# Nanobody changes against a gamma-butyrobetaine hydroxylase-like domain

Target, gamma-butyrobetaine hydroxylase-like N-terminal domain-containing protein: MVIAWEDGHRSSYSAERLRWACPCAECRGEAGVPGRLARVKHLDPNELRVQDVSLVGQYALQVAFESGHATGLYTFVLLRALCDCAECQARRAAK

Starting nanobody, numbered sequentially rather than by an antibody scheme: QVQLVESGGGSVQAGGSLRLSCAASGSTSSKYVYAWFRQAPGKGREGVAVINYIIFYADAVKGRFTISQDNAKNTLYLQMNSLKPEDTAMYYCAAEDLSNYYIRIFDDSMYTYWGQGTQVTVSS

In silico complex, binder last:
Amino acid sequence: MVIAWEDGHRSSYSAERLRWACPCAECRGEAGVPGRLARVKHLDPNELRVQDVSLVGQYALQVAFESGHATGLYTFVLLRALCDCAECQARRAAK
Amino acid sequence: QVQLVESGGGSVQAGGSLRLSCAASGSTSSKYVYAWFRQAPGKGREGVAVINYIIFYADAVKGRFTISQDNAKNTLYLQMNSLKPEDTAMYYCAAEDLSNYYIRIFDDSMYTYWGQGTQVTVSS
Repeated sequence: MVIAWEDGHRSSYSAERLRWACPCAECRGEAGVPGRLARVKHLDPNELRVQDVSLVGQYALQVAFESGHATGLYTFVLLRALCDCAECQARRAAK
Repeated sequence: QVQLVESGGGSVQAGGSLRLSCAASGSTSSKYVYAWFRQAPGKGREGVAVINYIIFYADAVKGRFTISQDNAKNTLYLQMNSLKPEDTAMYYCAAEDLSNYYIRIFDDSMYTYWGQGTQVTVSS
């Protein structure tokens, strides 16, 4: 998945990156309870392939995986923070 | 309020390349998400690529197809390289208004505006 930002930057996200970064309560956990992804080392291959993407209110993406997992709402603020290109890593290190 | 016209289809040998174009005309005051869909004989219509502030490809075409948009002319392109016989289909350009709150990008029922389609045939 590629995002072209208004500042001209382009971010690329693999399905695996998106799956492990899923922000939903089940995956991340809540109220001091560890999320599902903190308790597993591996995911089945169908968890690591994107089935569909939905645009939500021009502020976020909903990502559906081939496993049926679709509860993650990825805001563009989150997606920009998740960019792991060398330029974005350097900018975070300089802060 | 938007009209879409595809072009660039044709017949090509496996391994070849084609470039599809989609010209948008009419009222374009709204921003749109644009997509390519395709339909092989006897199969359902499936999403191929989407472009707006995101770019997304179906797994079957990733690395071989490139979607782009001419920023000066409401024109959408699909560059198709390394074509295979299974890419044989009618290719459709589609558009939907980004003001809609929820758009599932590869669901053809989400798109209001469609072109007539252009045939791509890849022979082995």

Every structure and effect on binding described here came from prediction, not from a laboratory test.

## I54V

The binder's Ile54, in CDR2, rested against the target's Ile3, Leu55 and Leu61. Shortening it to valine seemed not to matter for predicted binding, and the starting design remained the current lead. Valine kept both leucines and traded Ile3 for Met1, so this hydrophobic patch apparently tolerated a slightly smaller side chain.

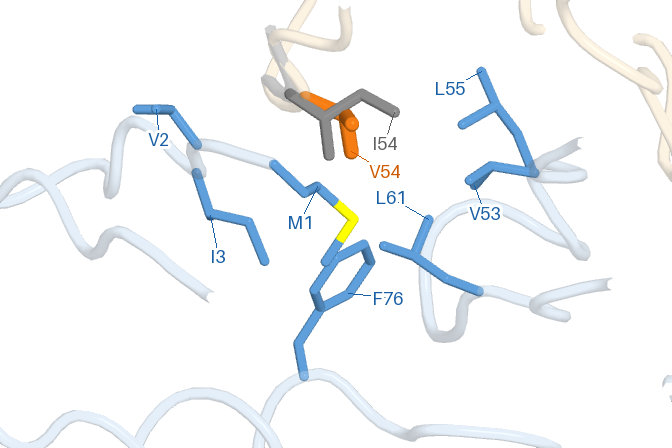
I54V near target Met1, Ile3, Leu55 and Leu61, with the old side chain gray, the new one orange and target residues blue. Each close-up shows one of several predicted models, with close polar atoms joined by dashes; the discussion ignores those that don't recur across predictions.

## Y53Q+D59I+R104L+I105K

In CDR2, Tyr53 hydrogen-bonded backbone to backbone with target Ala4 and touched Phe76, while Asp59 sat near the like-charged target Glu66. In CDR3, Arg104 formed a salt bridge with target Asp52, and Ile105 paired with the backbone of target Val53 while contacting Val53 and Leu55.

In the predictions, these changes compromised binding severely, and they were dropped. The mutant could not be placed reliably on the target. Losing the salt bridge and putting a charge against hydrophobic residues were both plausible causes, but neither was tested alone.

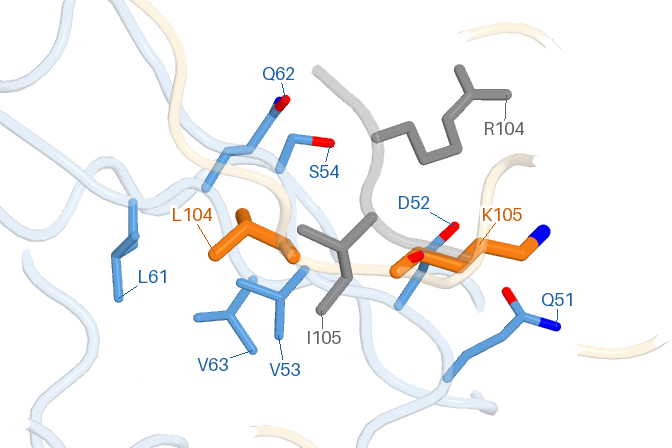
R104L and I105K near target Asp52, Val53 and Ser54, with the mutant laid onto the earlier pose.

## I54V+I55F+D59P+Y102S

Alongside Ile54 and Asp59, this mutant altered Ile55, which lay against target Val2 and paired with its backbone, and CDR3's Tyr102, which hydrogen-bonded to target Ser54 and Gln62 and covered Ser54 and Val56.

With these changes, the binder was expected to bind less tightly, so the current lead stood. Its position on the target was uncertain. Since I54V had been neutral alone, suspicion fell on the bulkier phenylalanine, the rigid proline or the much shorter serine.

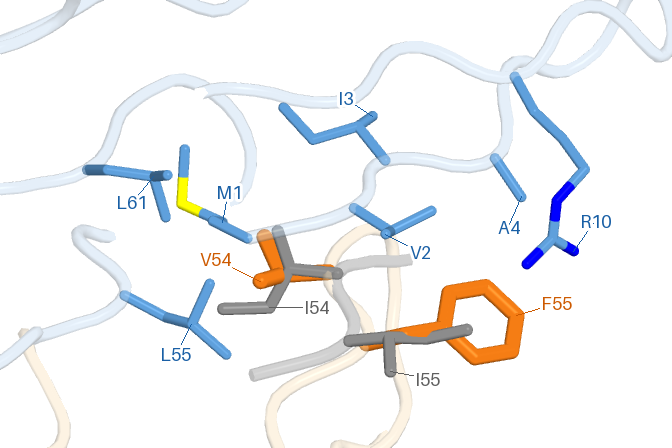
I54V and I55F near target Met1, Val2, Ile3 and Leu61.

## N52A+I105L

The binder's Asn52, in CDR2, only grazed target Leu55, whereas Ile105 sat against target Val53 and Leu55. When alanine and leucine were put in, predicted affinity rose, and the mutant became the current lead.

Ala52 made no lasting contact. Leu105 kept the isoleucine's interactions and added a hydrogen bond from its backbone to target Asp52. Binder Tyr53, Ile54 and Phe56 picked up target Leu55, Met1 and Asp52 respectively, while CDR1's Val33 lost target Leu55. The loops may have settled more snugly, though the credit could not be divided between the changes.

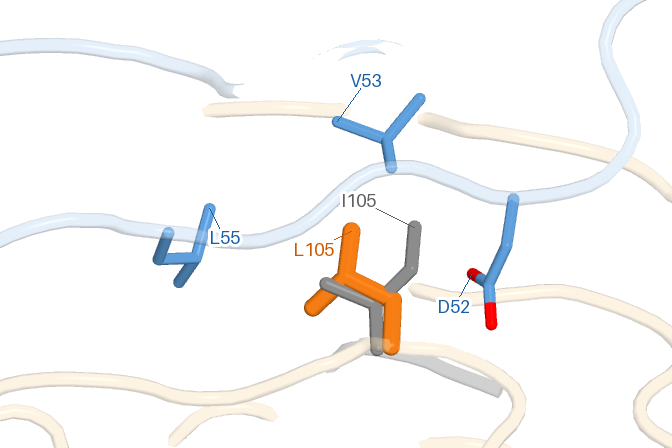
I105L beside target Asp52, Val53 and Leu55.

## D59G+D107H

Both binder aspartates lay near acidic target residues: Asp59 close to Glu66, and CDR3's Asp107 brushing Asp52. With glycine and histidine there, the modelled binder appeared to bind less tightly, and the pair was discarded.

His107 hydrogen-bonded to target Asp52, and Gly59 made no lasting contact. Nearby contacts reshuffled, with binder Phe56 leaving target Val50 and Asp52 for Met1. Removing like charges should have been favorable, so the added flexibility of glycine may have outweighed it.

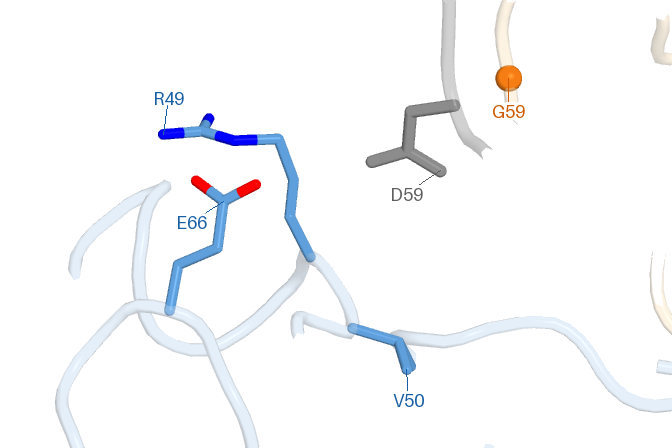
D59G near target Arg49, Val50 and Glu66.

## I54Q

In the current lead, Ile54 touched the target's Met1 and Leu61. Glutamine here amounted to a large downgrade in predicted binding and was not kept. No dependable binding arrangement emerged. Given that valine had been tolerated, the site facing this position in this pose probably disfavored a polar amide.

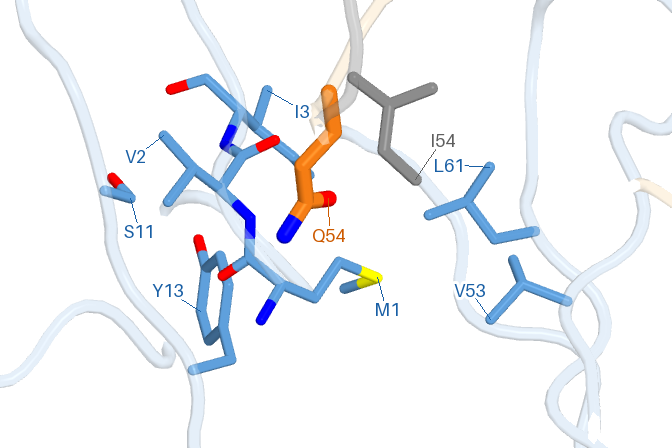
I54Q near target Met1, Ile3 and Leu61, with the mutant laid onto the earlier pose.

## Y101H

CDR3's Tyr101 lay over target Val56 and Gly57 and paired with the Gly57 backbone. Histidine seemed to make no real difference to predicted binding, and tyrosine stayed. His101 lost the packing but preserved the backbone bond, suggesting that the main chain mattered more than the tyrosine ring. Elsewhere, binder Ile103 gained target Leu55 and binder Ile54 lost target Leu61.

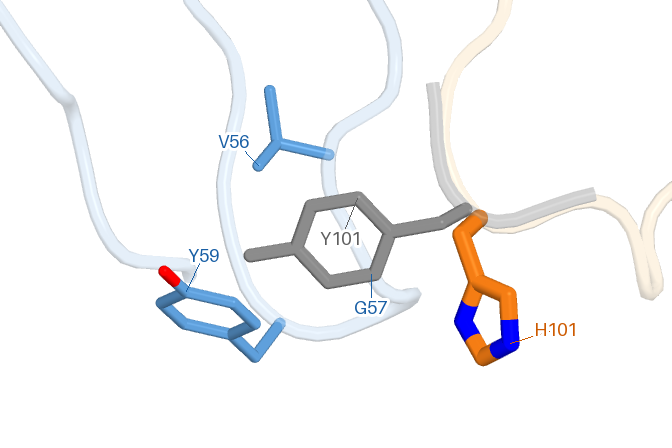
Y101H beside target Val56, Gly57 and Tyr59.

## Y53W+I55L+Y102F+F106W

Binder Tyr53 touched target Leu55 and Phe76 and paired with Ala4, Ile55 paired with target Val2, and Tyr102 hydrogen-bonded to target Ser54 and Gln62. CDR3's Phe106 contacted target Asp52, also bonding to it through the binder's backbone.

According to the predictions, the set was about neutral, and it was not adopted. The backbone bonds survived. Trp53 additionally reached target Ile3 and Leu61, Leu55 of the binder leaned on target Val2, and Trp106 behaved like phenylalanine. Phe102 kept its packing but, lacking a hydroxyl, lost both hydrogen bonds. Gains and losses may have cancelled.

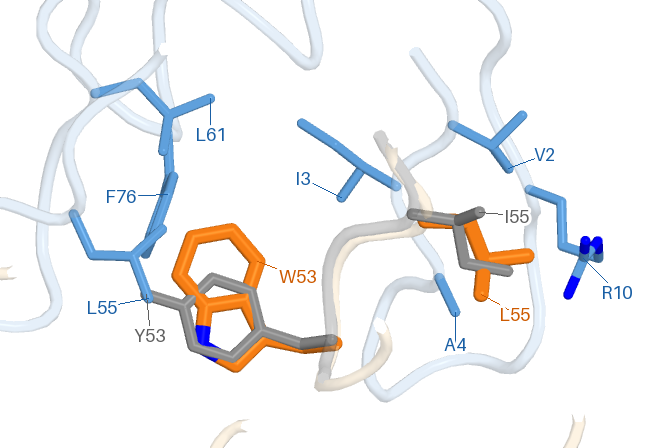
Y53W and I55L near target Val2, Ile3, Ala4, Leu61 and Phe76.

## Y53K+I54Q+Y102R+D107N

Here the binder's Tyr53 had been against target Ala4, Leu55 and Phe76, Ile54 against Met1 and Leu61, Tyr102 against Ser54, Val56 and Gln62, and Asp107 at the fringe of Asp52. With all four replaced, the binder was expected to bind more tightly, and this mutant became the current lead.

The pose shifted. Binder Ile55 now paired with target Ala4 instead of Val2, as though CDR2 had slid along the strand, and binder Phe56 left target Val50 and Asp52 for Ile3. Lys53 lay against target Glu6, a suitably opposite charge, and Gln54 against target Ile3, Trp5 and Phe76. Arg102 retained the packing and the bond to target Gln62, while Asn107 made no lasting contact.

The new surroundings may explain why glutamine at 54, so damaging alone, was accommodated here. No single change could be credited.

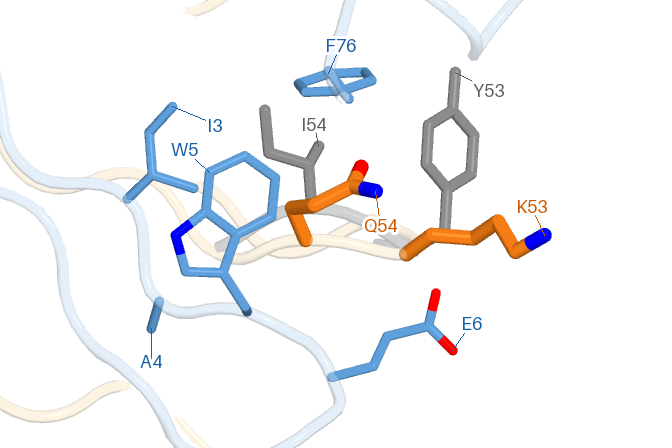
Y53K and I54Q near target Ile3, Trp5, Glu6 and Phe76, with the old binder laid onto the new pose.

## A58V

The binder's Ala58, in CDR2, had no persistent contact with the target. When valine was put there, predicted affinity rose, making this the current lead. Val58 had no persistent contact either, so the interface did not explain the gain. Valine favors extended backbones and might have steadied the neighboring binding segment.

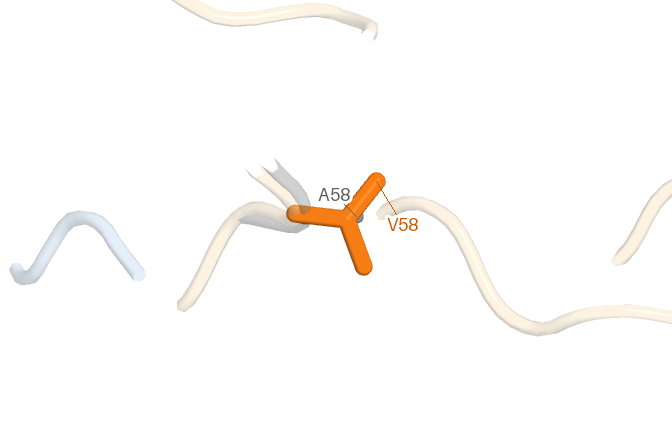
A58V, with no target residue close enough to be drawn.

## Q54V+I55T+L98S+R102Y

Binder Gln54 touched target Ile3, Trp5 and Phe76, and Ile55 lay against target Ala4 and paired with its backbone. In CDR3, Leu98 touched target Gln58, and Arg102 engaged target Ser54 and Gln62.

With these changes, the modelled binder appeared to bind far less tightly, and the current lead was retained. Val54 kept the same partners, and Tyr102 hydrogen-bonded to both target Ser54 and Gln62. Thr55, however, lost the backbone pairing and only skimmed the strand, and Ser98 hardly reached target Gln58. These small polar replacements were the likelier causes.

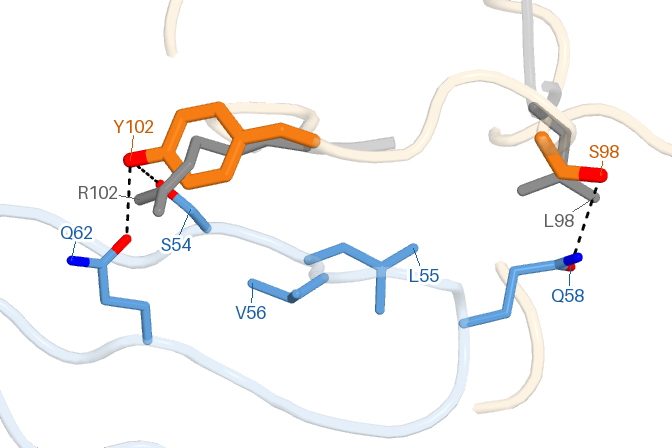
L98S and R102Y near target Ser54, Val56, Gln58 and Gln62.

## S29I

CDR1's Ser29 made no lasting contact with the target. Isoleucine amounted to a neutral change for predicted binding and was not carried forward. It too stayed off the target, so the extra hydrophobic bulk presumably had nothing to engage.

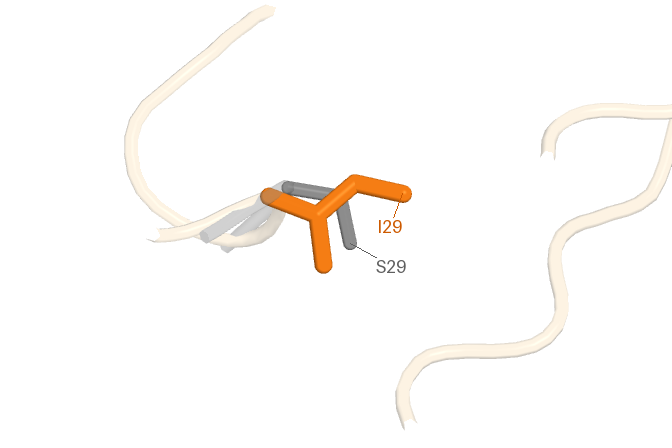
S29I, with no target residue near enough to be drawn.

## F56I

CDR2's Phe56 sat among the target's Ile3, Leu61 and Phe76. Isoleucine seemed to hurt predicted binding, so phenylalanine stayed. Ile56 kept Leu61 and picked up Met1 but lost Ile3 and Phe76, while binder Leu105 gained target Ser54. The smaller, branched side chain probably could not span the patch as the ring had.

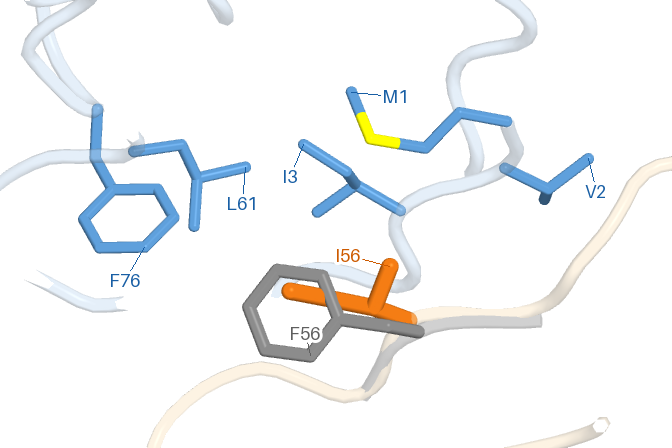
F56I near target Met1, Ile3, Leu61 and Phe76.

## R102N+I103P

In CDR3, Arg102 touched target Ser54 and hydrogen-bonded to Gln62, and Ile103 paired with the backbone of target Leu55. The predictions had this pair compromising binding badly, and it was rejected.

Asn102 lay against target Leu55 and Val56 without reaching Gln62. Pro103 kept a backbone bond to target Leu55 and leaned on it, but binder Tyr101 lost its hold on target Val56 and Gly57, including the backbone bond. The shorter side chain, proline's constraint or both may have pulled this part of the loop away.

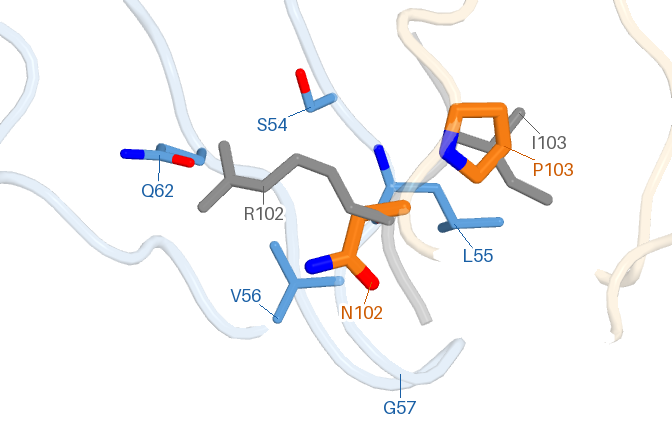
R102N and I103P along target Ser54, Leu55, Val56, Gly57 and Gln62.

## F56W+Y57A

Binder Phe56 occupied the patch of target Ile3, Leu61 and Phe76, and its CDR2 neighbor Tyr57 covered target Val2 and paired with its backbone. With these changes, the binder was expected to bind much less tightly, and neither was kept.

Trp56 left the patch for target Val2, Ala4 and Arg10, while Ala57 lost the pairing and scarcely met Val2. Binder Lys53 lost target Glu6, and Gln54 lost target Ile3 and Phe76. An oversized ring, the loss of the tyrosine or both probably unseated CDR2.

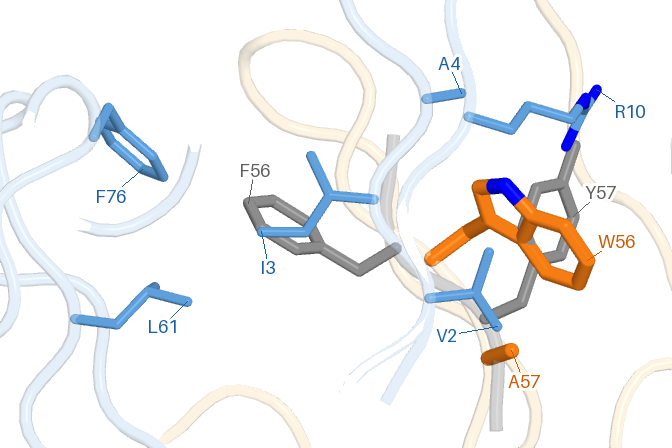
F56W and Y57A near target Val2, Ile3, Ala4, Arg10, Leu61 and Phe76.

## Y57W+Y101Q

Binder Tyr57 lay against target Val2, and Tyr101 against target Val56 and Gly57, each with a backbone bond. When both were replaced, predicted affinity fell sharply, and the current lead stood.

Both backbone bonds survived. Trp57 also reached target Ala4 and Arg10, while binder Ile55 lost its packing against Ala4, possibly crowded out. Gln101 lost its packing, though histidine had done so without penalty in the earlier pose. The contacts did not fully explain so large a drop.

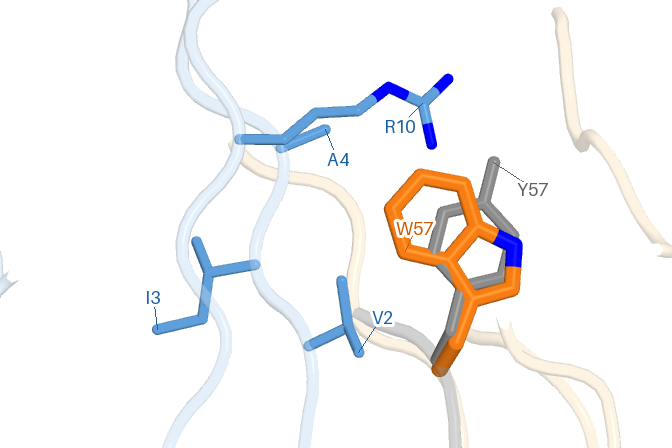
Y57W beside target Val2, Ile3, Ala4 and Arg10.

## The best design and what the target wants

The best design carried N52A+Y53K+I54Q+A58V+Y102R+I105L+D107N. It was predicted to bind far better than the start, with moderate confidence in its interface.

Final sequence: QVQLVESGGGSVQAGGSLRLSCAASGSTSSKYVYAWFRQAPGKGREGVAVIAKQIFYVDAVKGRFTISQDNAKNTLYLQMNSLKPEDTAMYYCAAEDLSNYRIRLFNDSMYTYWGQGTQVTVSS

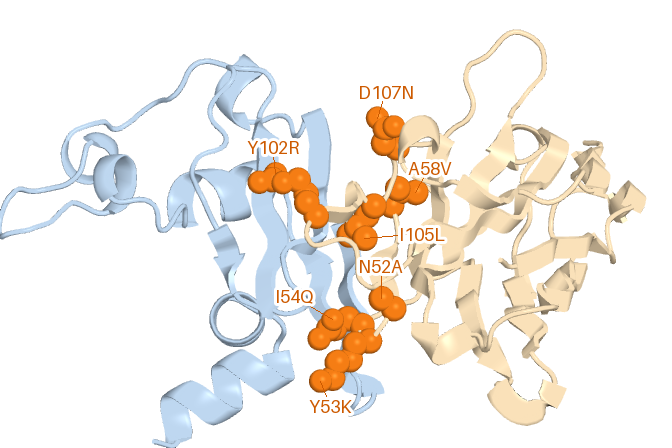
The final complex, with the target pale blue, the binder pale orange and side chains that differ from the start as orange spheres.

The predictions favored a binder that paired its backbone with two stretches of the target. In CDR2, Ile55 and Tyr57 paired with target Ala4 and Val2. In CDR3, Tyr101, Ile103 and Leu105 paired with target Gly57, Leu55 and Val53.

On the CDR2 side, they favored a hydrophobic residue at 55, tyrosine at 57, and phenylalanine at 56 to span target Ile3, Leu61 and Phe76. Lys53 beside target Glu6 and Gln54 beside target Trp5 belonged to the shifted pose and were supported only together with Arg102 and Asn107. Val58 helped without a lasting contact. Binder Asp59 bonded to the backbone of target Met1, and framework Lys62 touched target Val2 and bonded to Ser12.

On the CDR3 side, the favored design had leucine at 98 against target Gln58, a long hydrogen-bonding side chain at 102 to reach target Gln62, arginine at 104 for target Asp52, and leucine at 105 against target Leu55.

The predictions argued against I54Q in the original pose and against isoleucine at 56. Less certainly, since they came in combinations, they disfavored tryptophan at 56 or 57, alanine at 57, small polar residues at 55, 98 or 102, proline at 103, lysine at 105, and replacing Asp59 or Arg104.